# Mutating a nanobody against ribosomal protein uL11

The surface this nanobody covers is made of helices, loops and short stretches of strand, where nonpolar side chains lie among polar and charged ones. It belongs to large ribosomal subunit protein uL11 from the Asgard group of archaea.

Target sequence: MSADMETVSLLVDAGEAKPSGALAPALGPLGLNLGKVIADINKETLTFKGMKVPVSIVVDKATKEYTIEVGLPPTSALVLNEIGLSKGGGLAGTEVVGNLTFEQVLNVAKAKRSDLLAASLKAAAKEVLGTTVSMGITTEGEDPRAIQKRIDAGDFDSQIKKAESN

Starting nanobody: EVQLVESGGGLVKPGGSLRLSCAASGFTLGINNMAWFRQAPGKEREFVSKIGILGSTEYADSVKGRFTISRDNAKNSLYLQMNSLRAEDTAVYYCARVPFGSEPWNNIWGQGTLVTVSS

This is the structural model for those sequences.
Amino acid sequence: MSADMETVSLLVDAGEAKPSGALAPALGPLGLNLGKVIADINKETLTFKGMKVPVSIVVDKATKEYTIEVGLPPTSALVLNEIGLSKGGGLAGTEVVGNLTFEQVLNVAKAKRSDLLAASLKAAAKEVLGTTVSMGITTEGEDPRAIQKRIDAGDFDSQIKKAESN
Amino acid sequence: EVQLVESGGGLVKPGGSLRLSCAASGFTLGINNMAWFRQAPGKEREFVSKIGILGSTEYADSVKGRFTISRDNAKNSLYLQMNSLRAEDTAVYYCARVPFGSEPWNNIWGQGTLVTVSS
Repeated sequence: MSADMETVSLLVDAGEAKPSGALAPALGPLGLNLGKVIADINKETLTFKGMKVPVSIVVDKATKEYTIEVGLPPTSALVLNEIGLSKGGGLAGTEVVGNLTFEQVLNVAKAKRSDLLAASLKAAAKEVLGTTVSMGITTEGEDPRAIQKRIDAGDFDSQIKKAESN
Repeated sequence: EVQLVESGGGLVKPGGSLRLSCAASGFTLGINNMAWFRQAPGKEREFVSKIGILGSTEYADSVKGRFTISRDNAKNSLYLQMNSLRAEDTAVYYCARVPFGSEPWNNIWGQGTLVTVSS
């Protein structure tokens, strides 16, 4: 009964999913009303309009009831949201357009850890910092590459350990 | 149909406490930036508190230490715990969904709930 659940996961254009492309073949075999599922996806993802976001449709194959789970947007978008910018610098690497605290780096790293396939929160934080290099965003007022080296040197180990327990 | 419905407003004496609730429908609250704003009579709507999609919180200086924003994703609801209330906290309080990536003028607003702090 409850073991007859199926999950379909795919990347959608948030708020603009259409019955064409990958959605029809992914959803068609499940016997769902495709138009209704797409409308529900668009309603749930509207806040991320303009981005591609992961969506999981969890279907009870016996009843055809489903729930829609919306994943987080890309790391770059989460960084911009943490600091209140709508987009990163147009000439990344030549202009600084924003700054993160290390706590904000860890917030993004925790949220995206499984997507980044990082072995540790420390590794995930370095990957987030790597993304910020091209965005023109400093961390703690420093170049993100310098912060990565300070992470390797252990300068943030207590903060990382505290974030892992939270 | 996206909708935000505030409740919990009322009359309270200075020093008192009040808990506002905001029920969201038509979207998943937990993947949205959510905020409280307020508007006193004759004044512009002003920021009170924000909770981001990753759980980060922010407060206006005038309410820090007295107000606490929270949410319950299972109930699809946003809350504002208001302690140590003062006469200047009298206002209509609005729940808002703040669009991702930032145009504050494109907020989706509730209808508001009145809080009056008076002897």

All structures and changes in binding described here are computed predictions, and none has been checked by experiment. Residues are numbered sequentially along each chain, without an antibody numbering scheme.

At the start, F100 in the binder's CDR3 loop rests against target F48, M51, P73, A77, L78 and N81. In CDR1, I31 meets target F48 and V70, while T28, N32 and N33 hydrogen-bond to target E44, T47 and N81, respectively. CDR2 adds packing through I53 and L54 and hydrogen bonds through S56. Each round mutates the best design so far, called the incumbent, and is judged against it.

## Round 1: I53L, E58Q, G101R and S102G

What happens when I53L and E58Q in CDR2 join G101R and S102G in CDR3? The modelled interface improves, and all four mutations are carried forward.

Binder E58 has no lasting contact, whereas Q58 lies against target S86 and hydrogen-bonds to the backbone of S86 and G88. Unlike a carboxylate, an amide can donate hydrogen bonds, which may suit this stretch. Binder L53 keeps target F48 but loses L78. R101 trades a faint contact with target N81 for one with M51, and G102 grazes target A92. No single mutation can be given the credit.

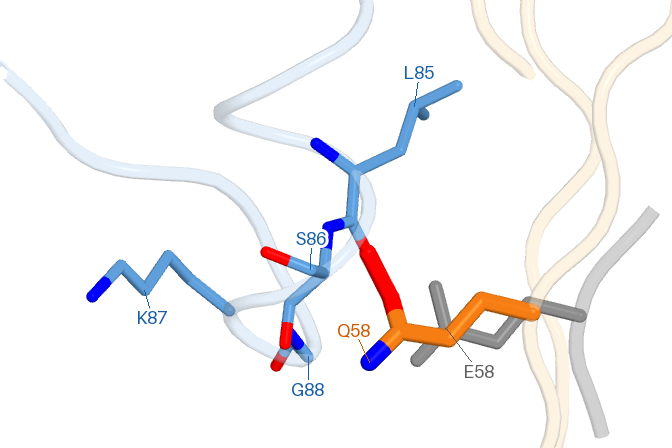
E58Q beside target L85, S86, K87 and G88, with the old side chain in gray, the new one in orange and target residues in blue. In every panel, a dashed line is a polar contact in that particular model; only those that persist from model to model count as bonds in the text.

## Round 2: E103T

How does E103T in CDR3 fare? The variant is predicted to bind far worse, and the incumbent stays.

Binder E103 only brushes target A92, yet with the shorter, uncharged threonine the nanobody cannot be placed reliably on the target. So slight a contact does not explain the loss.

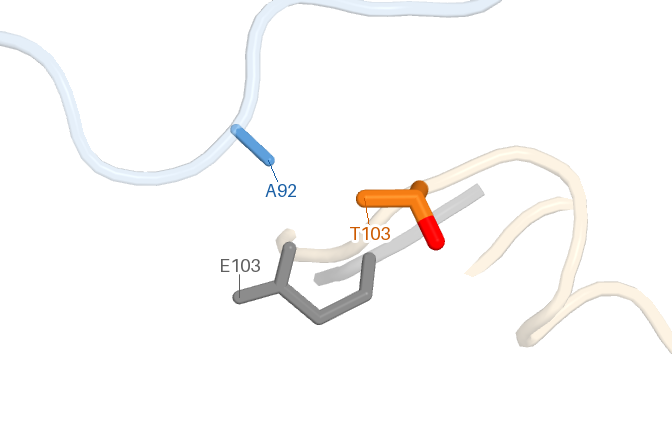
E103T near target A92, with the variant laid onto the earlier design's pose.

## Round 3: L54Y

What does L54Y do in CDR2? It is computed to be strongly unfavorable, so leucine remains.

Binder L54 nestles among target L78, E82, N107 and V108, all in helices. With tyrosine, no dependable binding position emerges. A likely reading is that this niche fits a branched aliphatic side chain and lacks room for a long, rigid ring tipped with a hydroxyl.

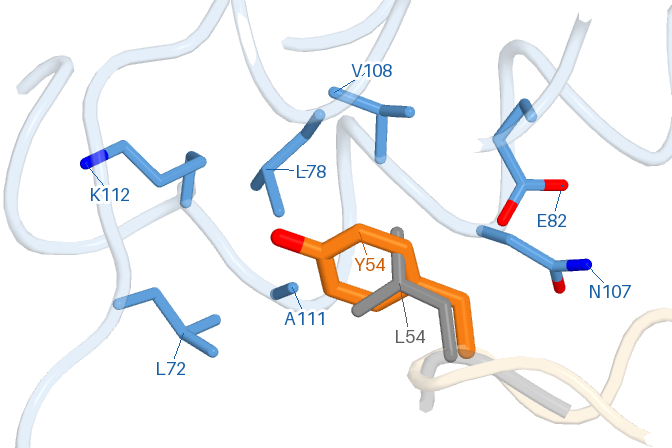
L54Y laid onto the earlier pose, among target residues including L78, E82, N107, V108 and A111.

## Round 4: G30S and I31L

What follows from G30S and I31L in CDR1? The design is predicted to bind better and becomes the incumbent.

Binder position 30 has no stable target contact before or after, and L31 touches target F48 and V70 just as I31 does. Leucine may fit this nonpolar patch more comfortably, or serine may restrain the loop, but the contacts do not settle the matter.

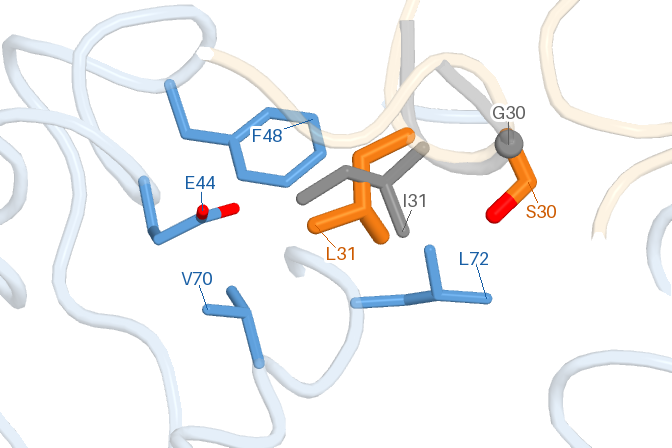
G30S and I31L with target E44, F48, V70 and L72.

## Round 5: G26D, K50H, F100G and G102I

How do G26D in CDR1, K50H in CDR2, and F100G and G102I in CDR3 act together? The modelled interface deteriorates sharply, and none is kept.

The variant has no trustworthy placement. In the incumbent, binder F100 covers the largely nonpolar patch around target F48, M51 and L78, while K50 lies along target L85 and hydrogen-bonds to the backbone of G84. Binder G26 only skims target K43, and G102 skims target L91 and G93. Removing the phenyl ring is a plausible cause, though its effect cannot be separated from the others.

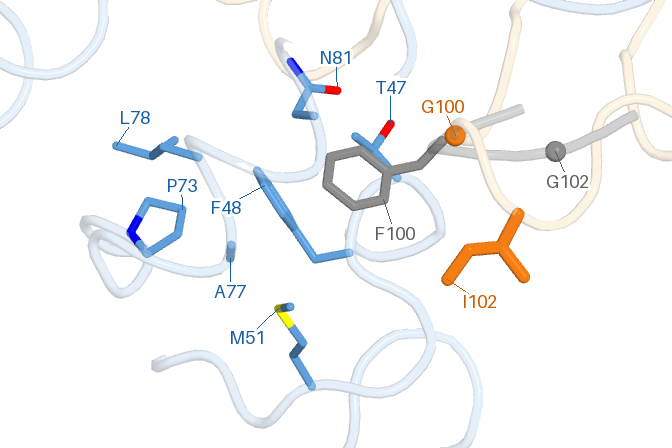
F100G and G102I with target residues including F48, M51, P73, A77, L78 and N81.

## Round 6: L29F

What is the effect of L29F in CDR1? The mutation is computed to be favorable and is retained.

Neither side chain makes a steady contact with the target. Elsewhere, binder L54 gains packing against target A111 and loses it against E82, and binder N32 stops packing against target T47. The larger ring may act indirectly, by adjusting how the loops sit.

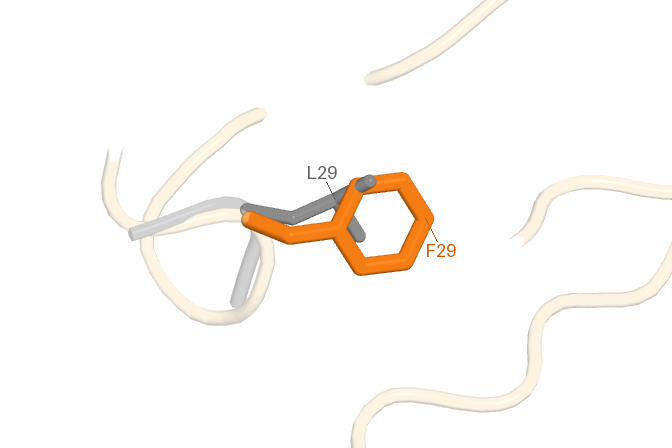
L29F, with no target residue close enough to be drawn.

## Round 7: L53Q

How does the design respond to L53Q in CDR2? Predicted binding is much worse, leaving the incumbent unchanged.

Binder L53 leans on the ring of target F48, and the glutamine variant finds no convincing orientation. Both isoleucine and leucine support a modelled complex, which suggests that this spot prefers a hydrocarbon to an amide that needs hydrogen-bond partners.

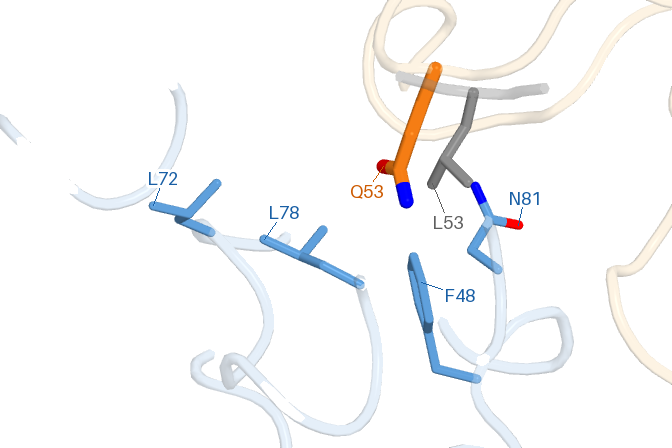
L53Q with target F48, L72, L78 and N81.

## Round 8: E103T

What does E103T in CDR3 do in the present incumbent? The modelled interface improves, and threonine is carried forward.

Here binder E103 has no persistent contact, whereas T103 packs against target F48, a ring suited to its methyl group. Its neighbors also engage: binder P104 meets target K49, and W105 rests on target L46 and hydrogen-bonds to its backbone.

The same mutation is strongly unfavorable in the round 2 prediction, and the two backgrounds differ only by L29F, G30S and I31L. Changes in CDR1 thus appear to alter what CDR3 can do, perhaps because both loops approach target F48.

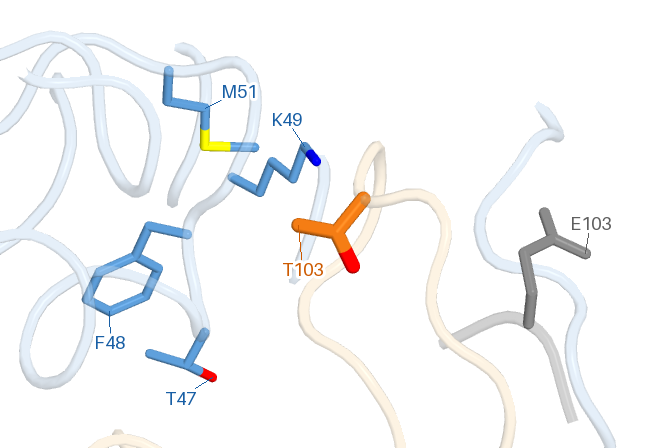
E103T with target T47, F48, K49 and M51, the old binder laid onto the new pose.

## Round 9: L53Q and R101W

What comes of pairing L53Q in CDR2 with R101W in CDR3? The pair is computed to be highly unfavorable and is dropped.

By now binder L53 only grazes target F48, L72 and N81. R101, however, lies against target L80 and N81, hydrogen-bonds to the L80 backbone, and uses its own backbone to bond with N81. The variant cannot be positioned with confidence. Tryptophan may be unable to copy arginine's flexible reach, but L53Q alone is already damaging in round 7, so the share of R101W is unknown.

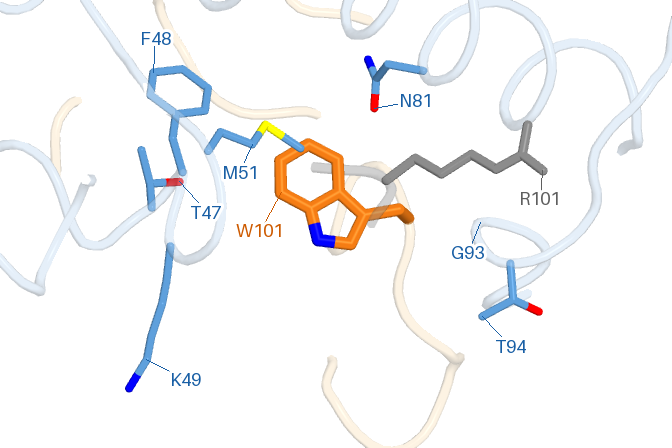
R101W laid onto the earlier pose, with target residues including F48, M51, N81 and G93.

## Round 10: G102Y

Where does G102Y in CDR3 lead? The design is predicted to bind far worse, so glycine stays.

Binder G102 scarcely reaches target M51. Y102 does pack against target G93, but binder T103 loses target F48, P104 loses target K49, and L54 loses target A111. Glycine's small size and backbone freedom probably let the neighboring residues settle, and the new contact seems a poor exchange for that.

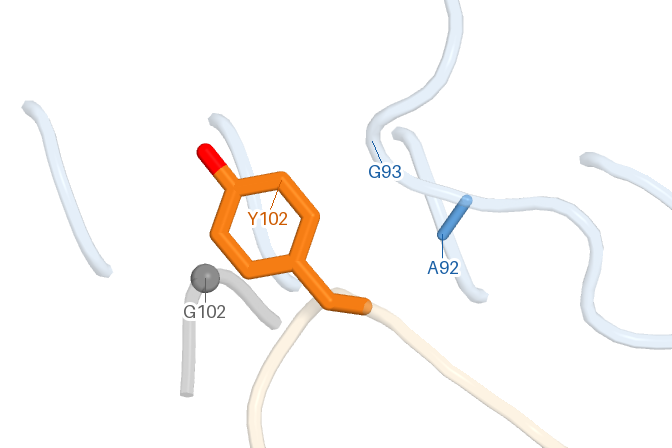
G102Y near target A92 and G93, the old binder laid onto the new pose.

## Round 11: L31K, G52M, R101F and P104E

What results from L31K in CDR1, G52M in CDR2, and R101F and P104E in CDR3? The modelled interface deteriorates, and the incumbent stands.

Binder K31 gives up leucine's packing against target F48 and V70 for a hydrogen bond to the V70 backbone and contact with L72. M52 reaches target N81, where glycine only brushes target L85. F101 spreads over target M51, A77, L80, L85 and S86 without arginine's hydrogen bonds, and E104 loses proline's contact with target K49.

The nanobody also shifts. Binder N32, L54 and S56 gain interactions, but N33 loses its bond to target N81, and K50 lets go of target G84 and L85. The new contacts apparently fail to repay the lost ones, with no individual mutation shown to be responsible.

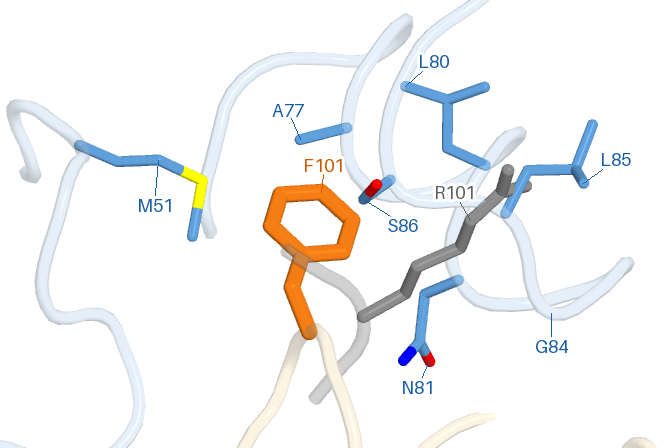
R101F with target residues including M51, A77, L80, L85 and S86.

## Round 12: N106D

How does N106D in CDR3 turn out? It is computed to be very unfavorable and is discarded.

Neither residue holds a contact with the target, yet the binder moves. N32 and F100 gain interactions with target T47, while K50 loses its bond to target G84, F100 leaves target A77, and R101 no longer packs against target L80. The added negative charge may reshape CDR3, although no direct contact explains the shift.

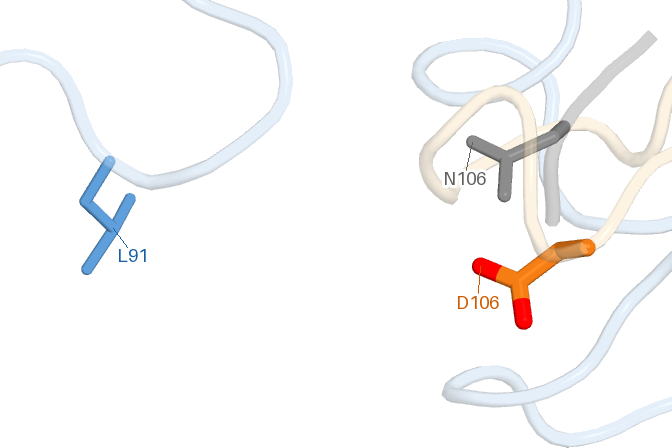
N106D with target L91.

## Round 13: S56H and Q58D

What do S56H and Q58D bring to CDR2? Predicted binding worsens greatly, and neither is adopted.

In the incumbent, binder S56 hydrogen-bonds to target E82 and N107, and Q58 touches target S86. The variant has no reliable binding geometry. Histidine may be too bulky for serine's place, and aspartate returns a negative charge to position 58 on a shorter side chain. Either or both could matter.

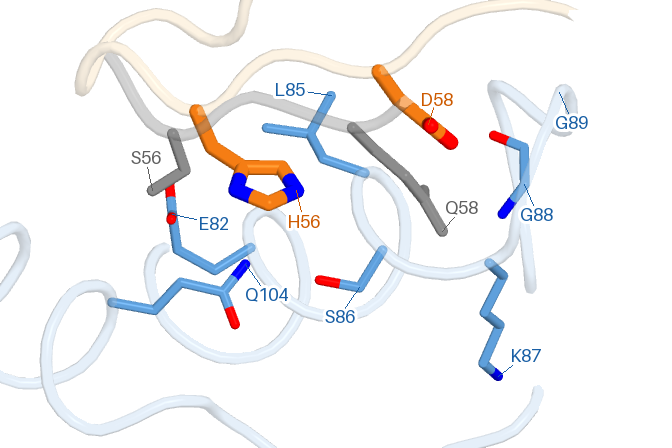
S56H and Q58D with target residues including E82, L85, S86, K87 and Q104.

## Round 14: N33W

What happens with N33W in CDR1? The modelled interface deteriorates severely, so asparagine is kept.

Binder N33 hydrogen-bonds to target N81, which binder F100 and R101 also contact. With tryptophan, the nanobody's position becomes uncertain. The large indole probably disrupts that bond and crowds a closely surrounded residue.

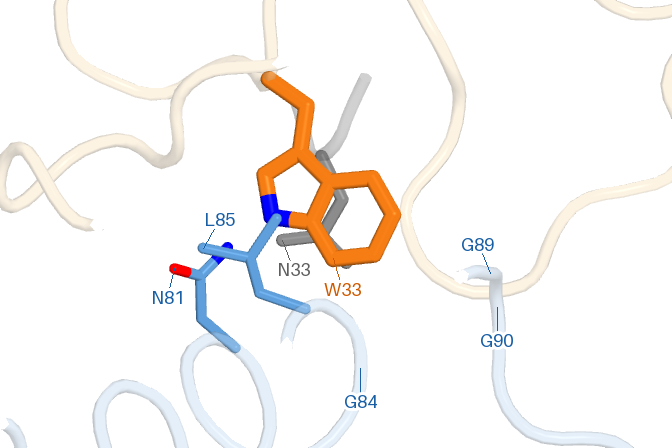
N33W with target N81, G84, L85, G89 and G90.

## Round 15: W105E

How does W105E in CDR3 compare with the incumbent? This variant is predicted to bind much worse, and tryptophan remains.

Binder W105 lies against target L46 and K49 and hydrogen-bonds to the L46 backbone. Glutamate could in principle pair with that lysine, but E105 makes no sustained contact. Binder K50, L54 and R101 also lose interactions with target G84, A111 and L80, respectively. The indole, with its broad face and NH donor, seems to steady the wider interface.

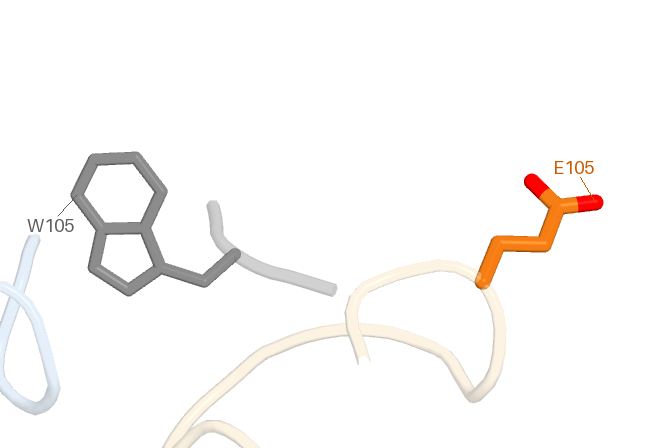
W105E with the old binder laid onto the new pose and no target residue near enough to be drawn.

## The resulting design

The best design is the incumbent from round 8, which is predicted to bind far better than the start. It carries L29F, G30S, I31L, I53L, E58Q, G101R, S102G and E103T.

Final nanobody: EVQLVESGGGLVKPGGSLRLSCAASGFTFSLNNMAWFRQAPGKEREFVSKIGLLGSTQYADSVKGRFTISRDNAKNSLYLQMNSLRAEDTAVYYCARVPFRGTPWNNIWGQGTLVTVSS

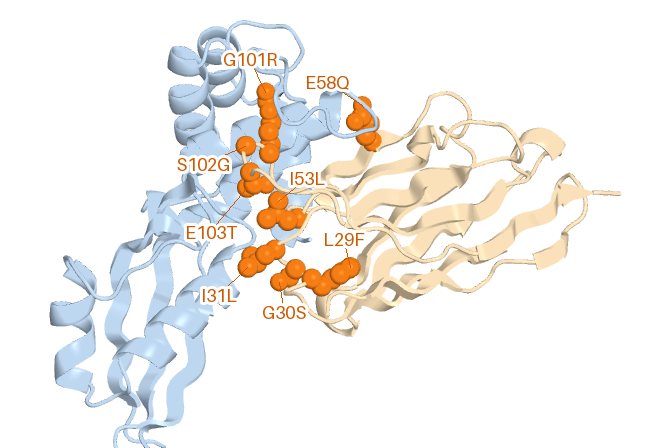
The whole final complex, with the target in pale blue, the binder in pale orange and side chains that differ from the start as orange spheres.

## What this target wants from a binder

The predictions favor nonpolar cover around target F48, supplied by aromatic F100, aliphatic L31 and L53, and compact T103. Threonine helps only in the background carrying F29, S30 and L31. They also favor leucine at binder position 54, against target L78, V108 and A111, and P104 and W105 over target K49 and L46.

Around this packing, the favored design places polar side chains of suitable reach. Small binder residues N32, N33 and S56 hydrogen-bond to target T47, N81, and E82 with N107, respectively. The long K50 and R101 reach the target backbone at G84 and L80, and neutral Q58 sits against target S86.

The predictions argue against large aromatics at binder positions 33, 54 and 102, glutamine at 53, and acidic residues at 105 and 106. Replacing K50, S56, Q58, F100 or R101 also looks risky, though that evidence comes only from combined mutations.